The target is a single-stranded DNA-binding protein from Betaproteobacteria, and the binder is a 116-residue nanobody. Every structure here is computed, and every statement about binding is inferred from those structures rather than measured.

Target sequence: MSTPQEAIKLNLKPNQSVLRGRVNTIRKSEEFFYTEVTLPAPDEYSPPATVEVRSKKRIGQSGETIECLVSCGGYRGKSFVYTDKETGERFSRRPVVNSYYALED

Starting nanobody: QVQLVESGGGLVQPGGRLRLSCAASGFKGPILAAQWYRQSPGTERELVAAILISIGSADYGDSVKGRFTISRDNAKTTVYLEMNSLKPEDTATYYCSAIQLGETYWGRGTQVTVSS

The two are predicted to dock like this:
């Protein structure tokens, strides 16, 4: 039975998503792989996004188009201090680092 | 070359059980999701169960919740539907589908008949 492609409804949990894109580079650090993935541009006026996916297993190779189930996560980065050039006032900032984590069993 | 083959259908009495299998072959790389659908003559195709292959997370249609279980093997190439407490209204052709890289693939279906 052959039919035209239809829209697919995936029943994802909150903060889960599917990423589809081309693998740029992969690095391994300790127990994890970190895969840079270029996502399709959202429209003709926007550049493609580049994101990083952390996984326990290798999820692709450079130049390959992949599809990966991820959770959206993140953490607070290191604090750093900077000084306002005009007032001399010191400020402290802890940036949020966004992450995508591959969902693997 | 990509193929999904359902098996395990048949004739069963009300209250009985069956286990359907869907064997996937020819796929290059991981399958994202698999689903079971069913259709009786004169009705629309109904989603029965779905599974996210990488993690085994499952969801079910309301009419089968608690009676049916979708699962997959360790190699992630076969998807199962365990059907318990079968009712005459479960009589249908059951189809397996798989989703990979934006494409949906379908099997030929297997008949399940629950005699009333």
């Amino acid at each position: 039975m052959s039919t035209p492609q239809e829209a697919i409804k995936l029943n994802l949990k909150p903060n889960q998503s599917v990423l589809r894109g081309r693998v740029n580079t992969i690095r391994k650090s300790e127990e994890f792989f970190y895969t840079e993935v270029t996502l399709p541009a959202p429209d003709e006026y926007s550049p493609p996004a580049t994101v990083e996916v952390r996984s326990k297993k290798r999820i692709g190779q450079s130049g390959e188009t992949i599809e990966c189930l991820v959770s959206c996560g993140g953490y607070r980065g290191k604090s750093f201090v900077y000084t306002d050039k005009e007032t001399g006032e010191r400020f402290s900032r802890r940036p949020v680092v966004n992450s995508y984590y591959a969902l693997e069993d | 070359q990509v193929q999904l083959v359902e098996s395990g259908g048949g004739l069963v009495q009300p209250g009985g059980r069956l286990r359907l299998s869907c064997a996937a072959s020819g796929f290059k790389g991981p399958i994202l999701a698999a689903q079971w659908y069913r259709q009786s003559p004169g009705t629309e195709r109904e989603l029965v169960a779905a599974i996210l292959i990488s993690i085994g997370s499952a969801d079910y249609g309301d009419s089968v919740k608690g009676r049916f279980t979708i699962s997959r093997d360790n190699a992630k190439t076969t998807v199962y539907l365990e059907m318990n407490s079968l009712k005459p209204e479960d009589t249908a052709t059951y189809y397996c589908s798989a989703i990979q890289l934006g494409e949906t693939y379908w099997g030929r279906g297997t008949q399940v008949t629950v005699s009333s």

Numbering runs sequentially along each chain, with no antibody scheme. In the starting model, the nanobody's CDR1 rests L32 on the target's V18 and E67. From CDR2, L52 and I55 cover target L12, L69, L103 and E104, while S54 hydrogen-bonds to the backbone of target L103 and D105, and D59 to target N11. Framework residues R72 and K76 form salt bridges with target D105. From CDR3, I99 and T104 lie against I8 on a target helix, and L101 sits on target R20, I66 and E67.

Each variant is compared with the parent, meaning the best design so far. Substitutions always refer to the nanobody.

What is the predicted net effect of S54Y + L101S on binding?

Result: A large net loss. The model finds no convincing way to dock the variant. Tyrosine puts a bulky ring where CDR2's small serine meets the target backbone, while serine in CDR3 gives up the leucine's cover of target R20, I66 and E67. Either could be responsible.

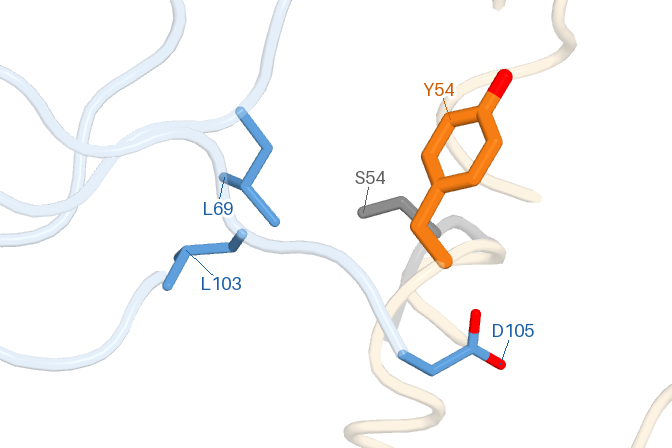
S54Y laid onto the parent's pose near target L69, L103 and D105, with the old side chain gray, the new one orange and target residues blue. The close-ups each come from a single predicted structure, whose polar contacts are dashed; a bond that most other predictions lack is treated as absent in the text.

How would you describe the expected impact of L101F + G102D?

Result: Positive, most likely. In CDR3, F101 keeps the backbone hydrogen bond to target E67 and lies along T65, I66 and E67. D102 adds a salt bridge with target R20, which glycine only grazed. The pose shifts, and target L69 gains contact with nanobody L32 while losing it with I55. A broad ring and a complementary charge both plausibly help, and the pair becomes the parent.

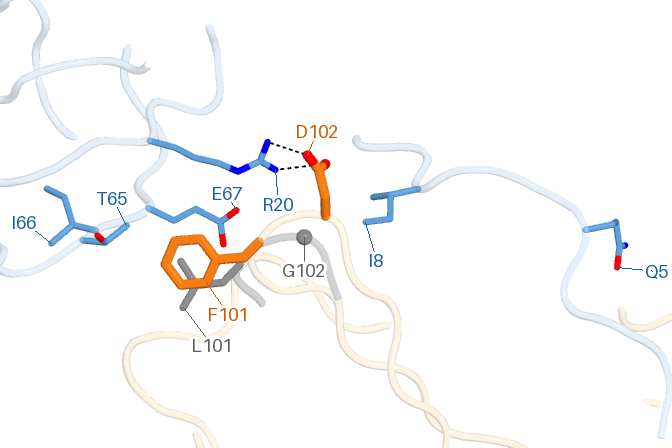
L101F + G102D beside target R20, T65, I66 and E67.

True or false: Q100Y + F101K is predicted to bind less tightly than the parent.

Result: True, much less tightly. No reliable pose emerges. Nanobody Q100 only brushes target E67, so it has little contact to lose. Lysine at 101 might seem suited to that glutamate, but it replaces a flat packing surface with a flexible, charged chain near target R20.

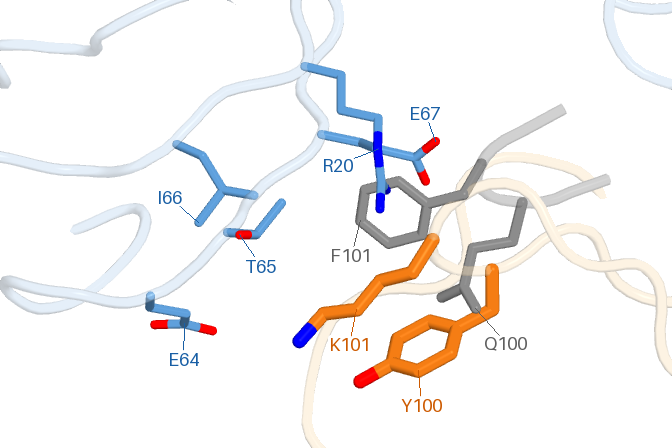
F101K + Q100Y near target R20, E64, T65, I66 and E67.

If we make L32P + F101I, do we lose predicted affinity?

Result: Yes, it falls sharply. The complex cannot be placed with confidence. In the parent, CDR1's L32 touches target L10, V18, E67 and L69. Proline shortens that reach and constrains the loop, while isoleucine at 101 stays hydrophobic but has a very different shape from the ring.

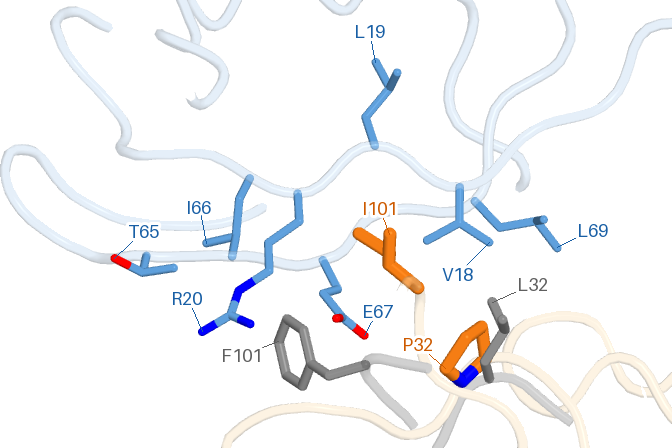
L32P + F101I near target V18, R20, I66, E67 and L69.

What does D59Y + D102W do to modelled binding overall?

Result: A large net loss. The variant has no dependable pose. CDR2's D59 is by now only a marginal contact with target N11, whereas D102 pairs with target R20. Losing that charge pair is a reasonable suspect, though so is adding two large rings.

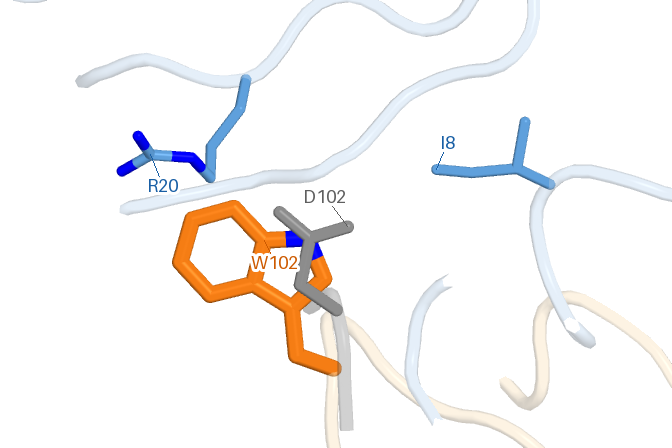
D102W beside target I8 and R20.

How would you rate the likely impact of S54R + Q100W + F101R?

Result: Strongly negative, most likely. Docking becomes uncertain. The target's E67, E104 and D105 make arginine look attractive, but R54 must fit where a serine hugs the target backbone, and R101 displaces the phenyl ring. With tryptophan also enlarging position 100, the blame cannot be divided.

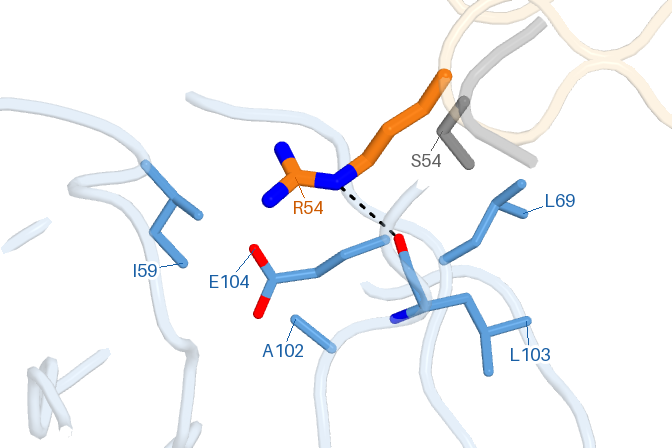
S54R near target L69, L103 and E104.

True or false: D59E + F101T is expected to bind less tightly than the parent.

Result: True, by a wide margin. The model settles on no trustworthy arrangement. Glutamate merely lengthens an acid that hardly reaches target N11. Threonine is the more drastic change, probably too short to cover target T65, I66 and E67 as phenylalanine does.

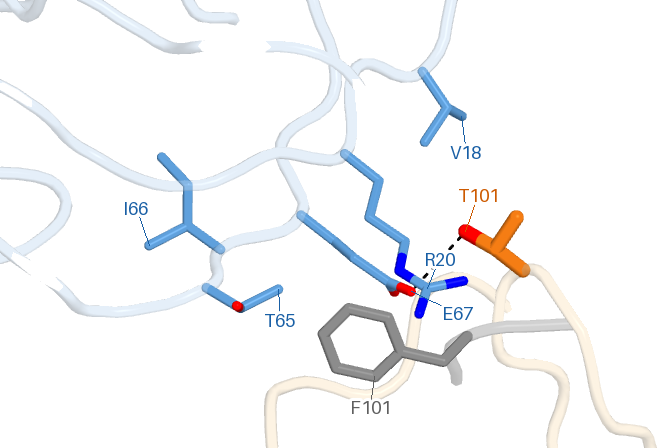
F101T beside target R20, T65, I66 and E67.

Does L32M + F101Y cost us predicted affinity?

Result: Yes, a great deal. Both substitutions look conservative, yet no credible pose survives. Methionine is more flexible than the leucine resting on target V18 and L69, and tyrosine adds only a hydroxyl to the ring beside target I66. The parent's contacts do not explain so large an effect.

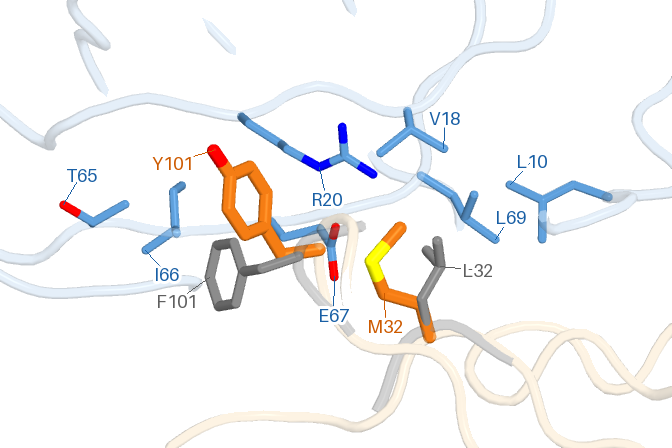
F101Y + L32M laid onto the parent's pose near target L10, V18, I66, E67 and L69.

What is the computed net effect of D59S + I99Y + F101V?

Result: A large net loss. Again the binding mode is unresolved. Serine shortens a weak contact with target N11, tyrosine replaces the CDR3 isoleucine on target I8, and valine shrinks the side chain over target T65 to E67. Losing F101 is a recurring suspect, but it has never been changed alone.

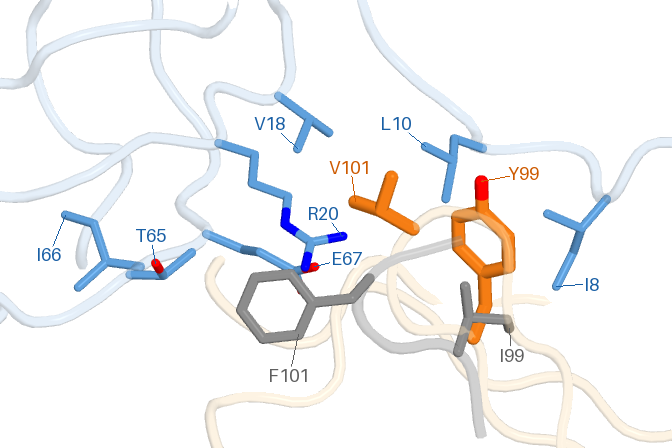
F101V + I99Y near target I8, L10, T65, I66 and E67.

How would you describe the predicted impact of A33L + I99Y?

Result: Positive, most likely. CDR1's alanine scarcely reaches target L10, but leucine packs against it. Y99 keeps the contact with target I8 and extends to L10 as well. Together they appear to bury more of the helix's hydrophobic face, and they show that Y99 can be accommodated, at least alongside L33. Both join the parent.

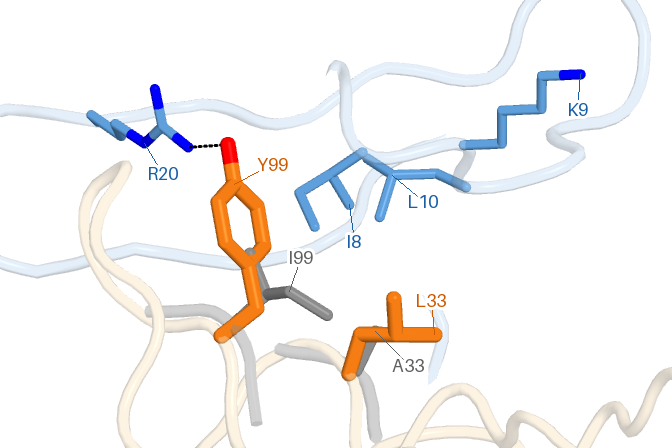
I99Y + A33L beside target I8 and L10.

True or false: I55F + D59E binds less tightly than the parent in the model.

Result: True, much less tightly. There is a pose, but it has moved. In CDR2, F55 still touches target L69 and L103 but loses E104, and E59 trades the parent's hydrogen bond with target N11 for contact with M1. Nanobody L32 and L33 slide off target L10 toward I8 and P4, and S54 loses its bond to target L103. The new contacts apparently fail to make up for the weakened CDR2 grip.

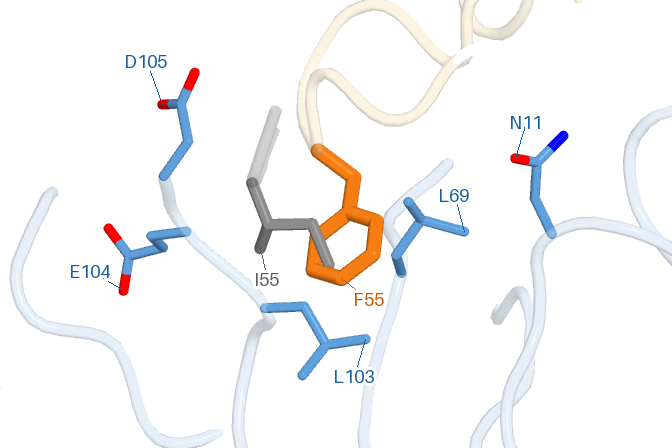
I55F among target L69, L103, E104 and D105.

If we make G29H + S54A, is affinity expected to drop?

Result: No, it is roughly kept. CDR1's G29 has no steady contact, whereas histidine leans on target E64 and hydrogen-bonds to it. A54 loses the hydroxyl's bond to target L103 but retains the backbone bond to D105. Gain and loss may cancel, and the parent stays unchanged.

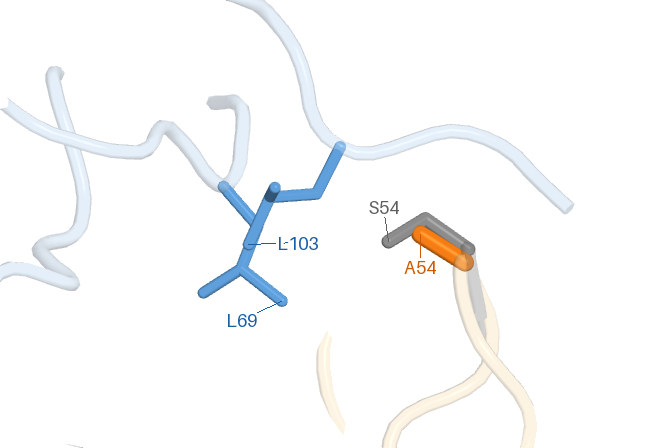
S54A beside target L69 and L103.

What net change in binding is predicted for L32K + L52I?

Result: A large net loss. The variant cannot be docked convincingly. Lysine brings a charge to a position that touches target L10 and V18, and nearby E67 does not seem to compensate. CDR2's L52 only skims target L10, L12 and L69, although isoleucine's branching could still disturb the loop.

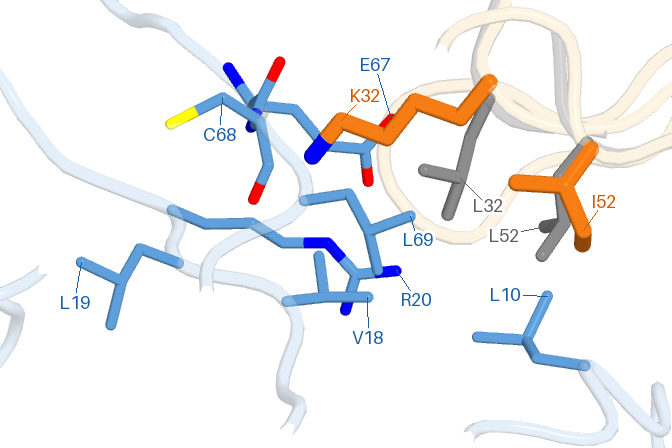
L32K + L52I laid onto the parent's pose near target L10, V18, E67 and L69.

How would you describe the modelled impact of L52H + S54V?

Result: Strongly negative, most likely. H52 actually gains contacts, pressing on target L10 and L69 and hydrogen-bonding to the L10 backbone. V54, however, loses both of serine's bonds to target L103 and D105. Valine may be too bulky there, or a polar histidine may be costly among leucines.

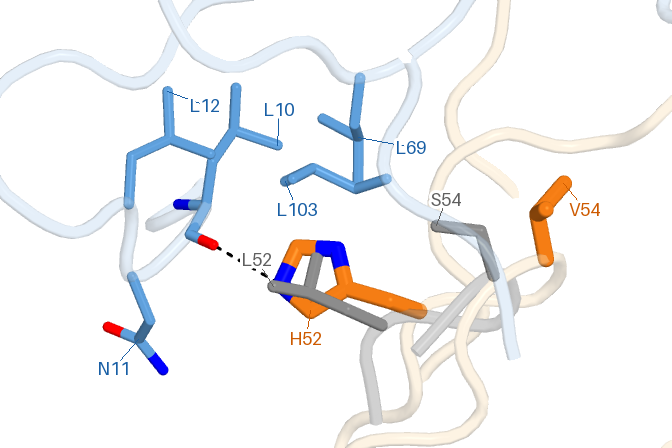
L52H + S54V near target L10, L12, L69 and L103.

True or false: S54N + Y99P + D102L is predicted to bind less tightly than the parent.

Result: True, far less tightly. No firm pose is found. Asparagine enlarges position 54 next to the target backbone, and proline removes the ring on target I8 and L10. Leucine also removes the charge near target R20, though D102 makes only slight contact in this parent.

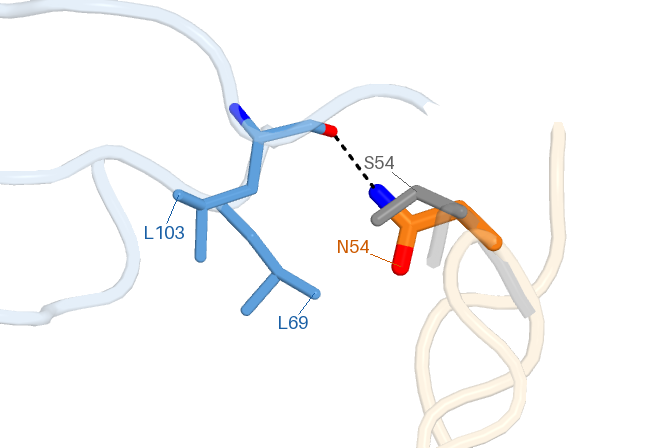
S54N near target L69 and L103.

If we make G29H + S54A + S57N, do we lose predicted affinity?

Result: No, we gain it. H29 again bonds to target E64, and N57 reaches the backbone of target N11, where CDR2's serine had no steady contact. The pose shifts: A54 is left with only light contacts, D59 loses its bond to target N11, and nanobody L32 and L33 leave target L10 for I8, P4 and A7. Since G29H + S54A alone is neutral, S57N makes the difference in this background, perhaps by anchoring the new pose. All three enter the parent.

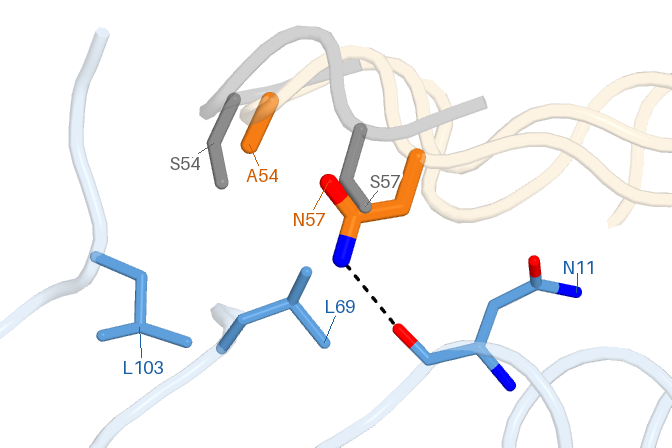
S54A + S57N near target N11, L69 and L103.

What is the expected net effect of Q35S + N57W + F101P?

Result: A large net loss. The model loses its confidence in the complex. CDR1's Q35 only grazes the target's N-terminal residues, but tryptophan removes the amide that bonds to target N11. Proline strips the ring from target R20 and T65 to E67, and lacks the backbone NH that may serve the bond to E67.

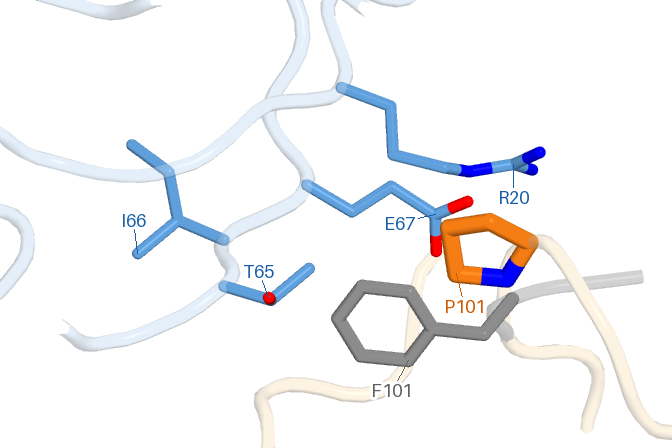
F101P laid onto the parent's pose near target R20, T65, I66 and E67.

The best design overall carries G29H + A33L + S54A + S57N + I99Y + L101F + G102D. It is predicted to bind far better than the starting nanobody, with a confidently modelled interface.

Final nanobody: QVQLVESGGGLVQPGGRLRLSCAASGFKHPILLAQWYRQSPGTERELVAAILIAIGNADYGDSVKGRFTISRDNAKTTVYLEMNSLKPEDTATYYCSAYQFDETYWGRGTQVTVSS

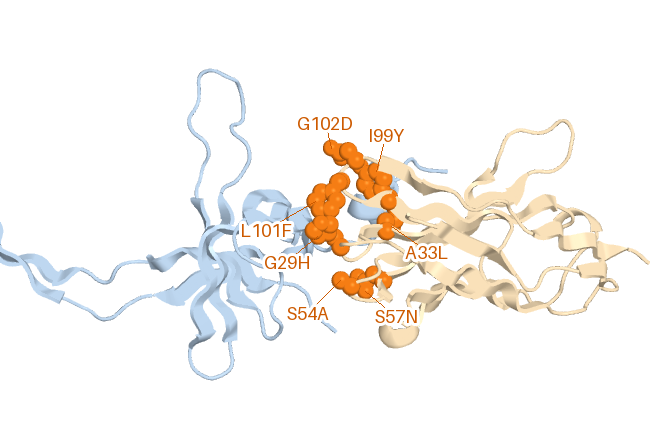
The final complex, with the target pale blue, the nanobody pale orange and side chains that differ from the start as orange spheres.

So what does this target want? The predictions favor hydrophobic cover over its N-terminal helix and the neighboring strands. Nanobody L33 and Y99 cover target P4 and I8, with Y99 also hydrogen-bonding to Q5. Nanobody L32, L52 and I55 surround target L69, and F101 lies along target T65 to E67.

Around that core, the models favor well-placed polar partners: an acid at nanobody position 102 for target R20, asparagine at 57 for the target's N11 backbone, and framework R72 for target D105. Histidine at 29 fits target E64, though its own benefit is unproven. Position 54 appears to need a small residue, serine or alanine.

The predictions argue against enlarging position 54, replacing L32 or F101 even with close relatives, and trading packing residues for positive charges just because target acids lie nearby. Those substitutions always came with others, so each warning rests on a recurring pattern rather than an isolated test.